Q: The target is a YkgJ family cysteine cluster protein from Anaerobacillus: MITFDTNYKQILTNACLHCRDPYFLPANPTFIHAGCCSYSPVLGLFEIYQMIKDGNREYFINTIYNHKAATIKPYEIIIHANVHPQFDQLSLNHLSHIEKADIRLQYSVCQFFEPQKGCGLPGNYKNTTCRSFICLSVEDQLDEQRKSQLKKWNTLIYQEVKTFVKQHRKALQSFGMNLQTDVQSVLNYLEVEGSKN

The starting nanobody, numbered sequentially along its chain: EVQLQASGGGFVQPGGSLRLSCAASGSTSRFFIRGWFRQAPGKEREFVSAILRFGAEESYYADSVKGRFTISRDNSKNTVYLQMNSLRAEDTATYYCAPSARLLKSSGYPYWGQGTQVTVSS

The predicted pose of the binder on its target:
Amino acid sequence: MITFDTNYKQILTNACLHCRDPYFLPANPTFIHAGCCSYSPVLGLFEIYQMIKDGNREYFINTIYNHKAATIKPYEIIIHANVHPQFDQLSLNHLSHIEKADIRLQYSVCQFFEPQKGCGLPGNYKNTTCRSFICLSVEDQLDEQRKSQLKKWNTLIYQEVKTFVKQHRKALQSFGMNLQTDVQSVLNYLEVEGSKN
Amino acid sequence: EVQLQASGGGFVQPGGSLRLSCAASGSTSRFFIRGWFRQAPGKEREFVSAILRFGAEESYYADSVKGRFTISRDNSKNTVYLQMNSLRAEDTATYYCAPSARLLKSSGYPYWGQGTQVTVSS
Repeated sequence: MITFDTNYKQILTNACLHCRDPYFLPANPTFIHAGCCSYSPVLGLFEIYQMIKDGNREYFINTIYNHKAATIKPYEIIIHANVHPQFDQLSLNHLSHIEKADIRLQYSVCQFFEPQKGCGLPGNYKNTTCRSFICLSVEDQLDEQRKSQLKKWNTLIYQEVKTFVKQHRKALQSFGMNLQTDVQSVLNYLEVEGSKN
Repeated sequence: EVQLQASGGGFVQPGGSLRLSCAASGSTSRFFIRGWFRQAPGKEREFVSAILRFGAEESYYADSVKGRFTISRDNSKNTVYLQMNSLRAEDTATYYCAPSARLLKSSGYPYWGQGTQVTVSS
């Protein structure tokens, strides 16, 4: 089932639970089949703002910021995908960095992927890439009007997030605040932005 | 059917600079990595640079261009850029962009498009 979420300009679908797209097959058929959820999501100021706007500061701290697989950067958080241990057993010395990165994706599952459910992030907490991406199998089920709608939505959501992040990163930098050194001040800043009209 | 359109080529003297653009027409749903390749007359197509679309920004460069070329992305426009500085005669080639790294190994990759010519000559 494919649902169009007009509030967040994204597709919601359970088709990914049975993804057969050849570009997203895992390296071993016994691995979890996560489809395109093989990447490490990056959560920026806009996604954090969505959590704060919803009153979910505890969710942000416990589920995102303190995640075991998190790398905290000044204005974004990378939640590193879970890489199957067999990847470390491969002899890859003869391969380029991009070839190694591509192979790693075949061994990787996003930390938020839940077997039989799909992505465990609320739709409004997904980053723009995860909100905009549809696999070819899902896209092939869409008529041209819906494909055109998605292109328009992708442009709008990327510009909205880019504008938000540019403005608020600049402001936070001018105050000397960042996620690595003063997470509570960043959250307080975003909470104030959420109270504005 | 997806088509990748490379643009921004031209004639430039050694030491000069050019900026190439790669935009996708059609769907971009299966393309996580965007890469640049080039082909000089009489040579095989070779890898130049790639950038991951998802995750932390990870950029990759062939040794021959490292330090001189910079790849970047603008996902709002579904466009990848290659800034080429300190150009040399050996950089003369038709430049192509390609999607996912998984597709870079395929000899039958159908999305190459026409490419854009870069000519470095005094």

A: All structures and binding effects discussed here are computed by a model, not measured.

Q: The first variant makes the swaps G26->A, F54->Y and R102->L. On the target, G26 grazes K151, F54 rests against Y39, T129 and F133, and R102 hydrogen-bonds with Y23 and D102. How does it fare?

A: It underperforms the start in silico, with no reliable pose. Leucine lacks arginine's side-chain hydrogen bonding, which may matter, but the swaps cannot be separated.

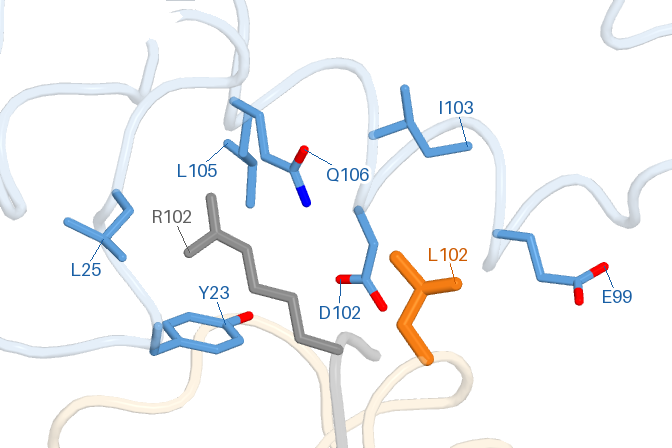
R102->L near target Y23 and D102, with the old side chain gray, the new one orange and target residues blue. Here and below, any dashes link polar atoms that lie close in one sampled model; the discussion ignores those that don't recur across predictions.

Q: What about F32->Y, F54->L and G55->K? F32 brushes target F24 and Y39, F54 lies on Y39, T129 and F133, and G55 skims S40 and V42.

A: This ranks lower, and its placement is uncertain. A long lysine might crowd the target where glycine fits.

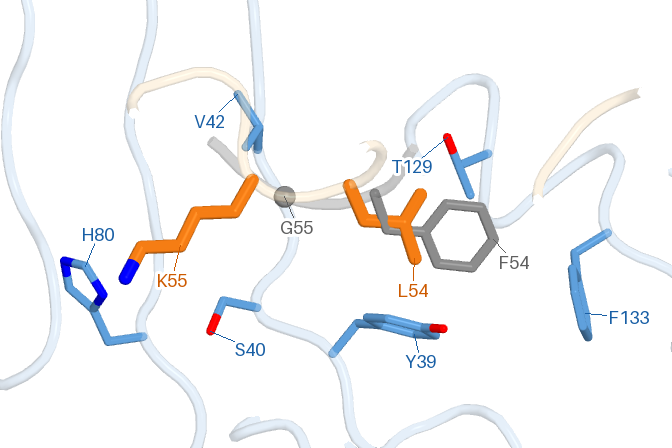
F54->L and G55->K near target Y39, S40, V42 and F133.

Q: In CDR3, take R102->Q, L104->V and K105->L. R102 holds target Y23 and D102, while L104 and K105 just reach I98 and E99, respectively.

A: These are expected to hurt binding, and no convincing complex emerges. Removing two positive charges near the target's acidic D102 and E99 is a possible cause.

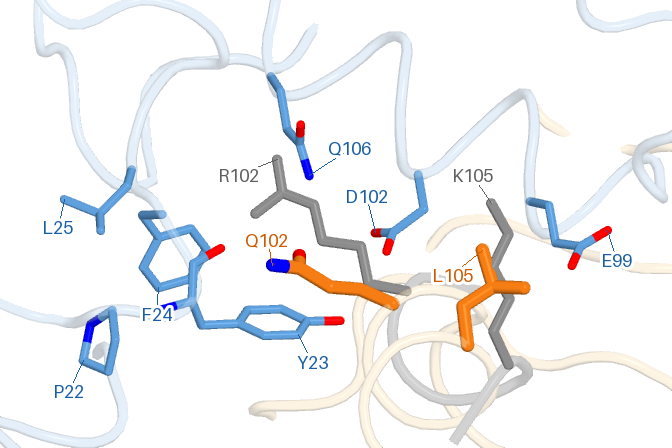
R102->Q and K105->L near target Y23, E99 and D102.

Q: And S27->T, F54->M and G55->R? S27 hydrogen-bonds to target E139, F54 covers Y39, T129 and F133, and G55 sits lightly by S40 and V42.

A: The variant ranks lower, without a trustworthy pose. Enlarging the binder's G55 is again a suspect.

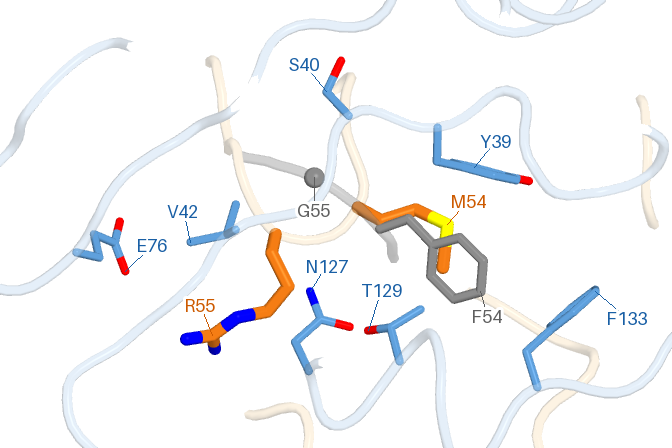
F54->M and G55->R near target Y39, S40, V42 and F133.

Q: Consider F32->I, R102->F and K105->Q. F32 is at the edge of target F24 and Y39, R102 engages Y23 and D102, and K105 grazes E99.

A: Predicted binding diminishes, and the pose is unresolved. Phenylalanine could lie against the target's Y23 but offers no charge to its D102. The start remains the current lead.

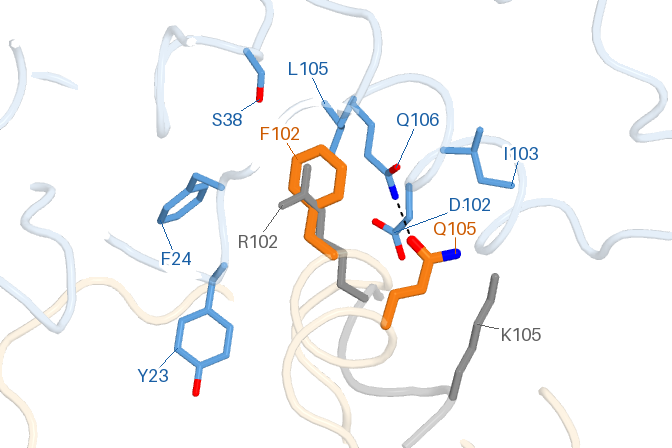
R102->F and K105->Q near target Y23, F24 and D102.

Q: What happens with S27->T, R53->L and A101->N? S27 bonds to target E139, R53 brushes T129, S132 and Y158, and A101 rests on I98.

A: This outperforms the start by a wide margin in silico and becomes the current lead. The binder shifts: N101 settles against target Y23 and F24, T27 meets K151, and L53 only skims T129. The binder's R30 also gains a salt bridge to E139, and its L103 reaches I98. The new seating probably helps, though no single swap can take the credit.

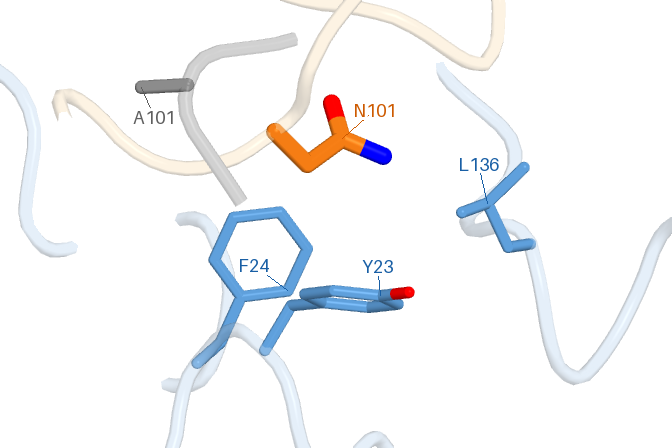
A101->N near target Y23, F24 and L136, with the old binder laid onto the new pose.

Q: From that lead, try F32->N, G55->H and E57->G. F32 now sits on target C36, Y39 and F133, G55 skims S40, P41 and V42, and E57 has no stable partner.

A: It ranks far lower. N32 hydrogen-bonds to target Y39 and H55 grazes V42, but the binder moves and its L103 leaves target A101. Histidine may fit poorly in the CDR2 loop, whose flexibility both glycine changes could alter.

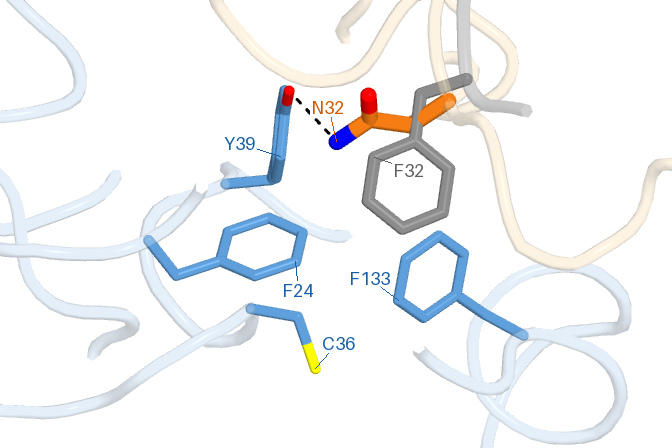
F32->N near target F24, C36, Y39 and F133.

Q: How about T27->Q, R30->L and R102->H? T27 touches target K151, R30 lies on L136 and pairs with E139, and R102 lies on Y23 and pairs with D102.

A: The set is predicted to diminish binding. Q27 reaches target E139 and H102 still touches Y23 and D102, but L30 makes only glancing contact. Both salt bridges vanish, suggesting that these acidic sites want positive partners.

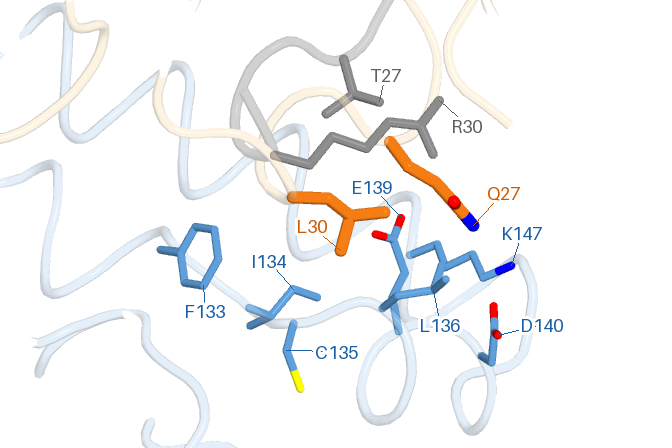
R30->L and T27->Q near target L136, E139 and K147.

Q: Then take F32->L, N101->G and R102->N. F32 contacts target C36, Y39 and F133, N101 contacts Y23 and F24, and R102 bridges to D102 beside Y23.

A: This underperforms in silico. L32 retains target Y39 and F133, but G101 and N102 hardly engage, and the shifted binder loses R30's bridge to E139. The shorter CDR3 side chains probably give up an anchor.

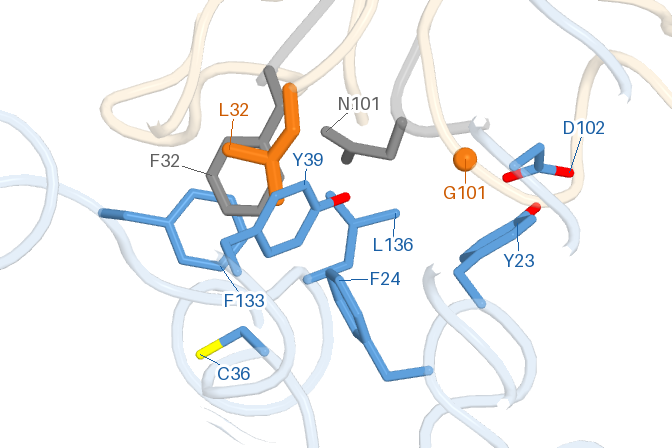
F32->L and N101->G near target Y23, F24, Y39 and F133.

Q: What do G26->D, I33->T and K105->L do? G26 grazes target K151, I33 grazes Y39, and K105 has no lasting contact.

A: The ranking is essentially unchanged, so the current lead stays. D26 forms a salt bridge with target K151 and the binder's Y109 reaches Y23, while T33 and L105 remain peripheral. A bridge at the rim may gain little because water competes for both charges.

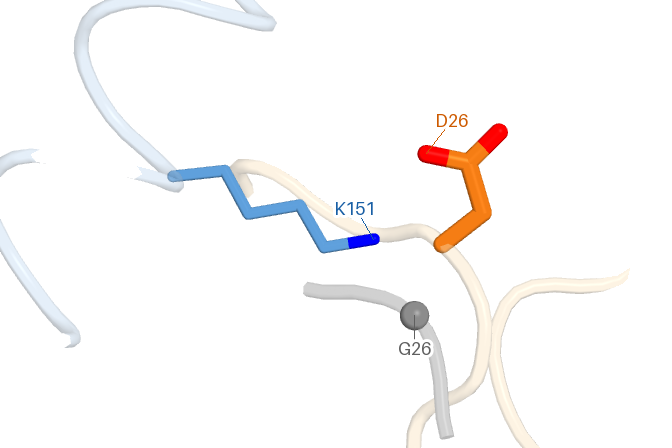
G26->D beside target K151.

Q: And S29->G, F31->Y and G55->Y? S29 lightly touches target F133, I134, L150 and N154, F31 leans on L136, and G55 skims S40, P41 and V42.

A: They are expected to hurt binding. Y55 spreads over target Y39, S40, P41 and T129, yet the binder's F54 loses T129 and its F32 loses C36. Y31 loosens from L136, and G29 makes little contact. The added ring at 55 seems to displace existing packing.

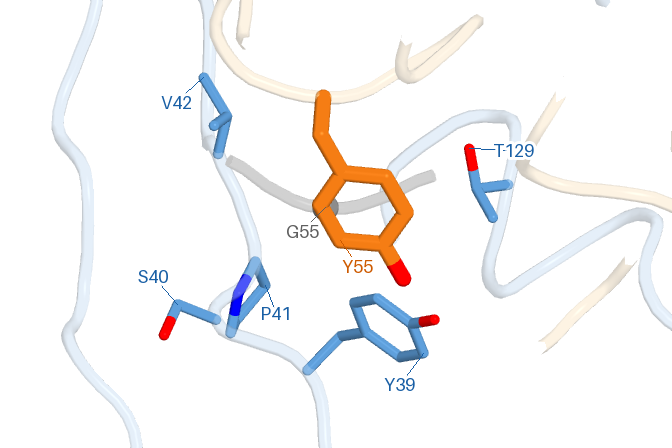
G55->Y near target Y39, S40, P41 and T129.

Q: Suppose the swaps are T27->S, F32->G and L52->R. T27 meets target K151, F32 covers C36, Y39 and F133, and L52 rests on Y39.

A: That variant ranks far lower and has no dependable pose. Forcing a charged arginine into leucine's place against the target's Y39 could be costly, though this is not isolated.

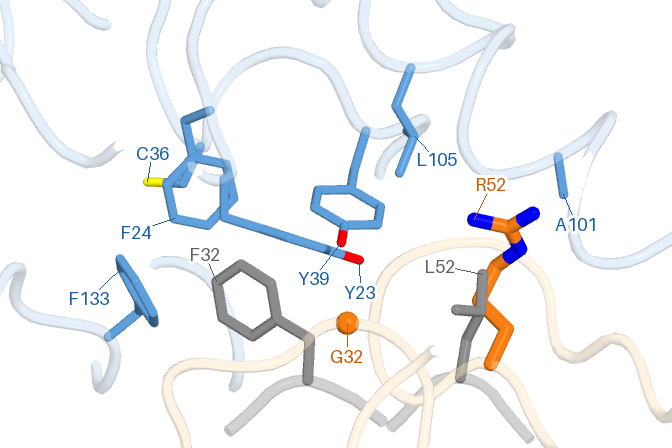
F32->G and L52->R near target C36, Y39 and F133.

Q: What of S29->N, L103->N and K105->T? S29 brushes the target around F133, and K105 has no regular partner. L103 nestles among target I98, A101, D102 and L105, with a backbone bond to D102.

A: It underperforms in silico. N103 keeps the backbone bond but loses the packing, while N29 and T105 contribute little contact. As the binder shifts, its R102 loses target Y23 and the bridge to D102. The largely nonpolar helix face likely suits leucine better than a polar amide.

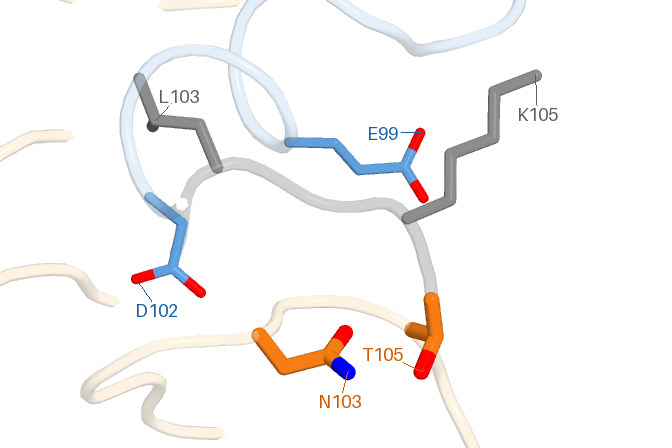
L103->N and K105->T near target E99 and D102, with the old binder laid onto the new pose.

Q: How does F54->M with L104->S and G108->S compare? F54 lies on target Y39, T129 and C130, L104 presses against D102, and G108 has no consistent contact.

A: It is predicted to boost binding and becomes the current lead. M54 keeps the same partners, S104 grazes target I98, S108 grazes Y23, and the binder's K105 reaches I98. Flexible methionine may fit well, and serine may be a better neighbor than leucine for the target's charged D102. F54->M also appeared in a lower-ranked variant, so its company matters.

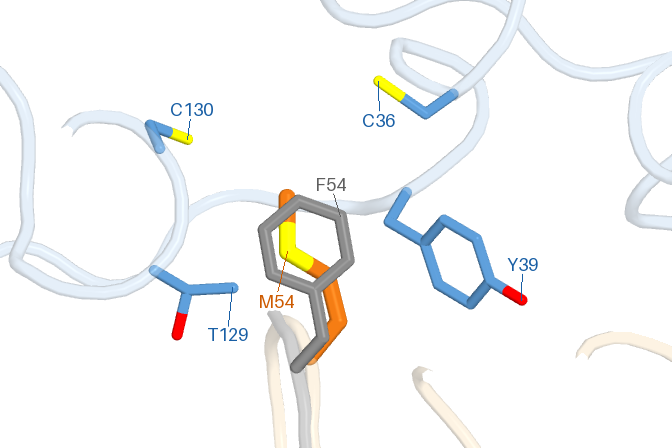
F54->M near target C36, Y39, T129 and C130.

Q: On that background, consider F32->G, S107->E and P110->R. F32 contacts target F24, C36, Y39, T129 and F133, while S107 and P110 have no stable partners.

A: This ranks higher and takes over as the current lead. G32 and E107 make only faint contact, and R110 none that lasts. However, the binder's M54 gains target F133, and its N101 trades Y23 for a hydrogen bond to D21. Removing the ring may give these neighbors room. The contacts leave the gain partly unexplained, but the earlier setback with F32->G evidently depended on context.

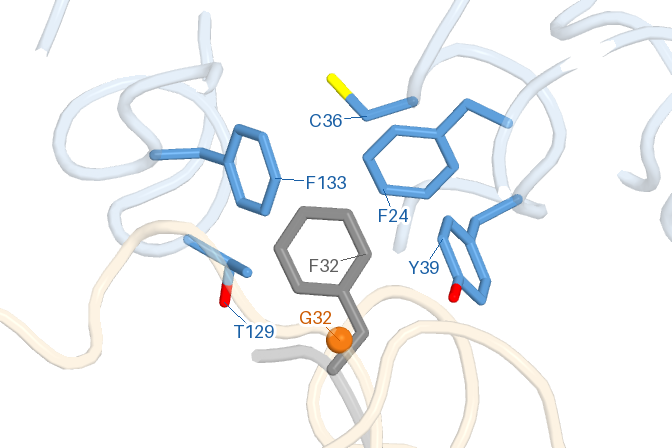
F32->G near target F24, C36, Y39, T129 and F133.

Q: What about I33->E, R102->K and L103->V? I33 skims target Y39, R102 binds Y23, D102 and Q106, and L103 sits among I98, A101, D102 and L105.

A: Predicted binding falls sharply. E33 puts a negative charge near target D102, K102 keeps only Y23, and V103 scarcely reaches the helix. The binder's R30 also loses its bridge to E139. Repulsion and reduced reach probably combine, and lysine's charge does not reproduce arginine's bonds here.

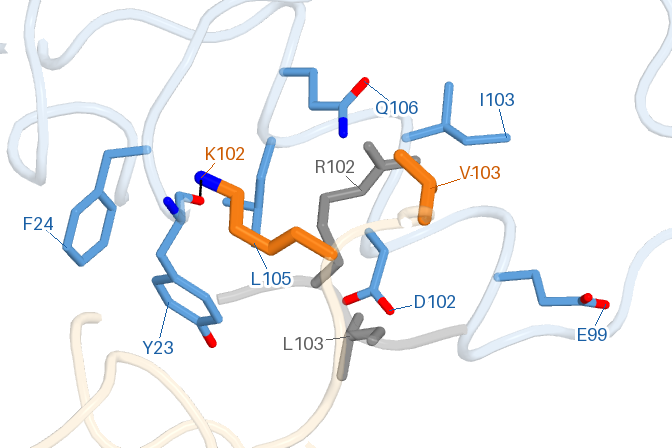
L103->V and R102->K near target Y23, D102, L105 and Q106, with the old binder laid onto the new pose.

Q: And S29->L, N101->Y and E107->M? S29 brushes target S132, F133, I134 and N154, N101 bonds to D21 and touches F24, and E107 grazes Y23.

A: This underperforms heavily in silico. Y101 keeps target F24 but loses D21, and L29 and M107 find no stable partners. The binder shifts, breaking R30's bridge to E139 and Y60's contact with I98. The bulkier residues may prevent the earlier seating.

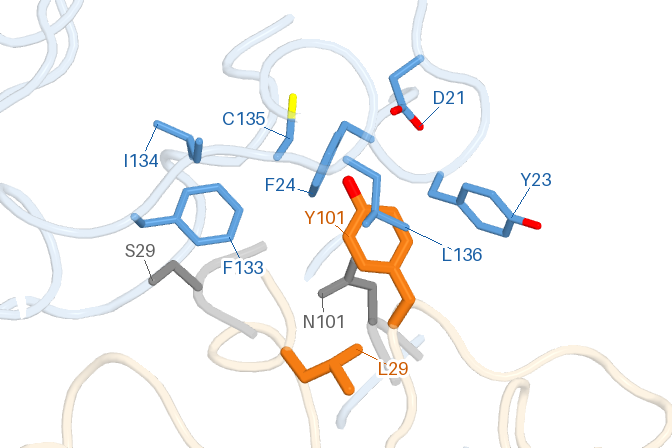
N101->Y and S29->L near target D21, F24, F133 and I134.

Q: Which design comes out on top?

A: The current lead, carrying S27->T, F32->G, R53->L, F54->M, A101->N, L104->S, S107->E, G108->S and P110->R. It ranks far above the start and has a confidently modelled interface.

Its sequence is: EVQLQASGGGFVQPGGSLRLSCAASGTTSRFGIRGWFRQAPGKEREFVSAILLMGAEESYYADSVKGRFTISRDNSKNTVYLQMNSLRAEDTATYYCAPSNRLSKSESYRYWGQGTQVTVSS

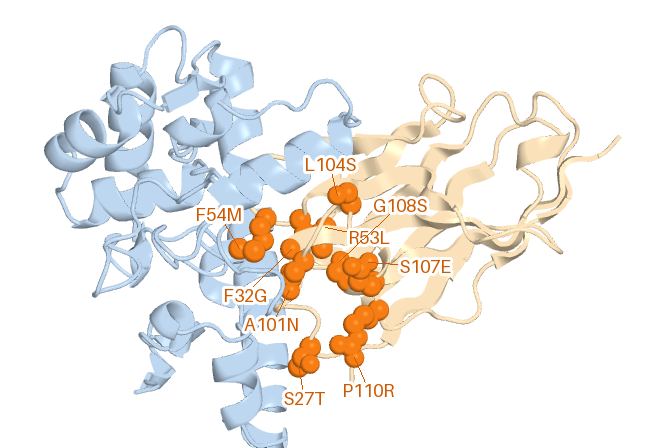
The whole final complex, with the target pale blue, the binder pale orange and side chains that differ from the start as orange spheres.

Q: What does this target want from a binder?

A: The predictions favor a CDR3 anchored around the target's D102. Binder position 102 suits arginine, which pairs with that acid, bonds to Q106 and lies against Y23. Position 103 suits leucine, covering target I98, A101 and L105. Small polar side chains fit on either side, with N101 bonding to target D21 and S104 to D102.

Elsewhere, the binder's R30 and T27 engage target E139. Its nonpolar L52 and M54 cover Y39, with M54 extending to T129 and F133, and its framework F47 and Y60 rest on I98. Position 32 needs no ring in this setting.

The predictions disfavor replacing either anchoring arginine, shortening L103, enlarging G55, putting a large ring at 101, or placing an acid near the target's D102. Because the swaps came in groups, these preferences are inferences, and added contacts appear most useful when they leave the existing anchors intact.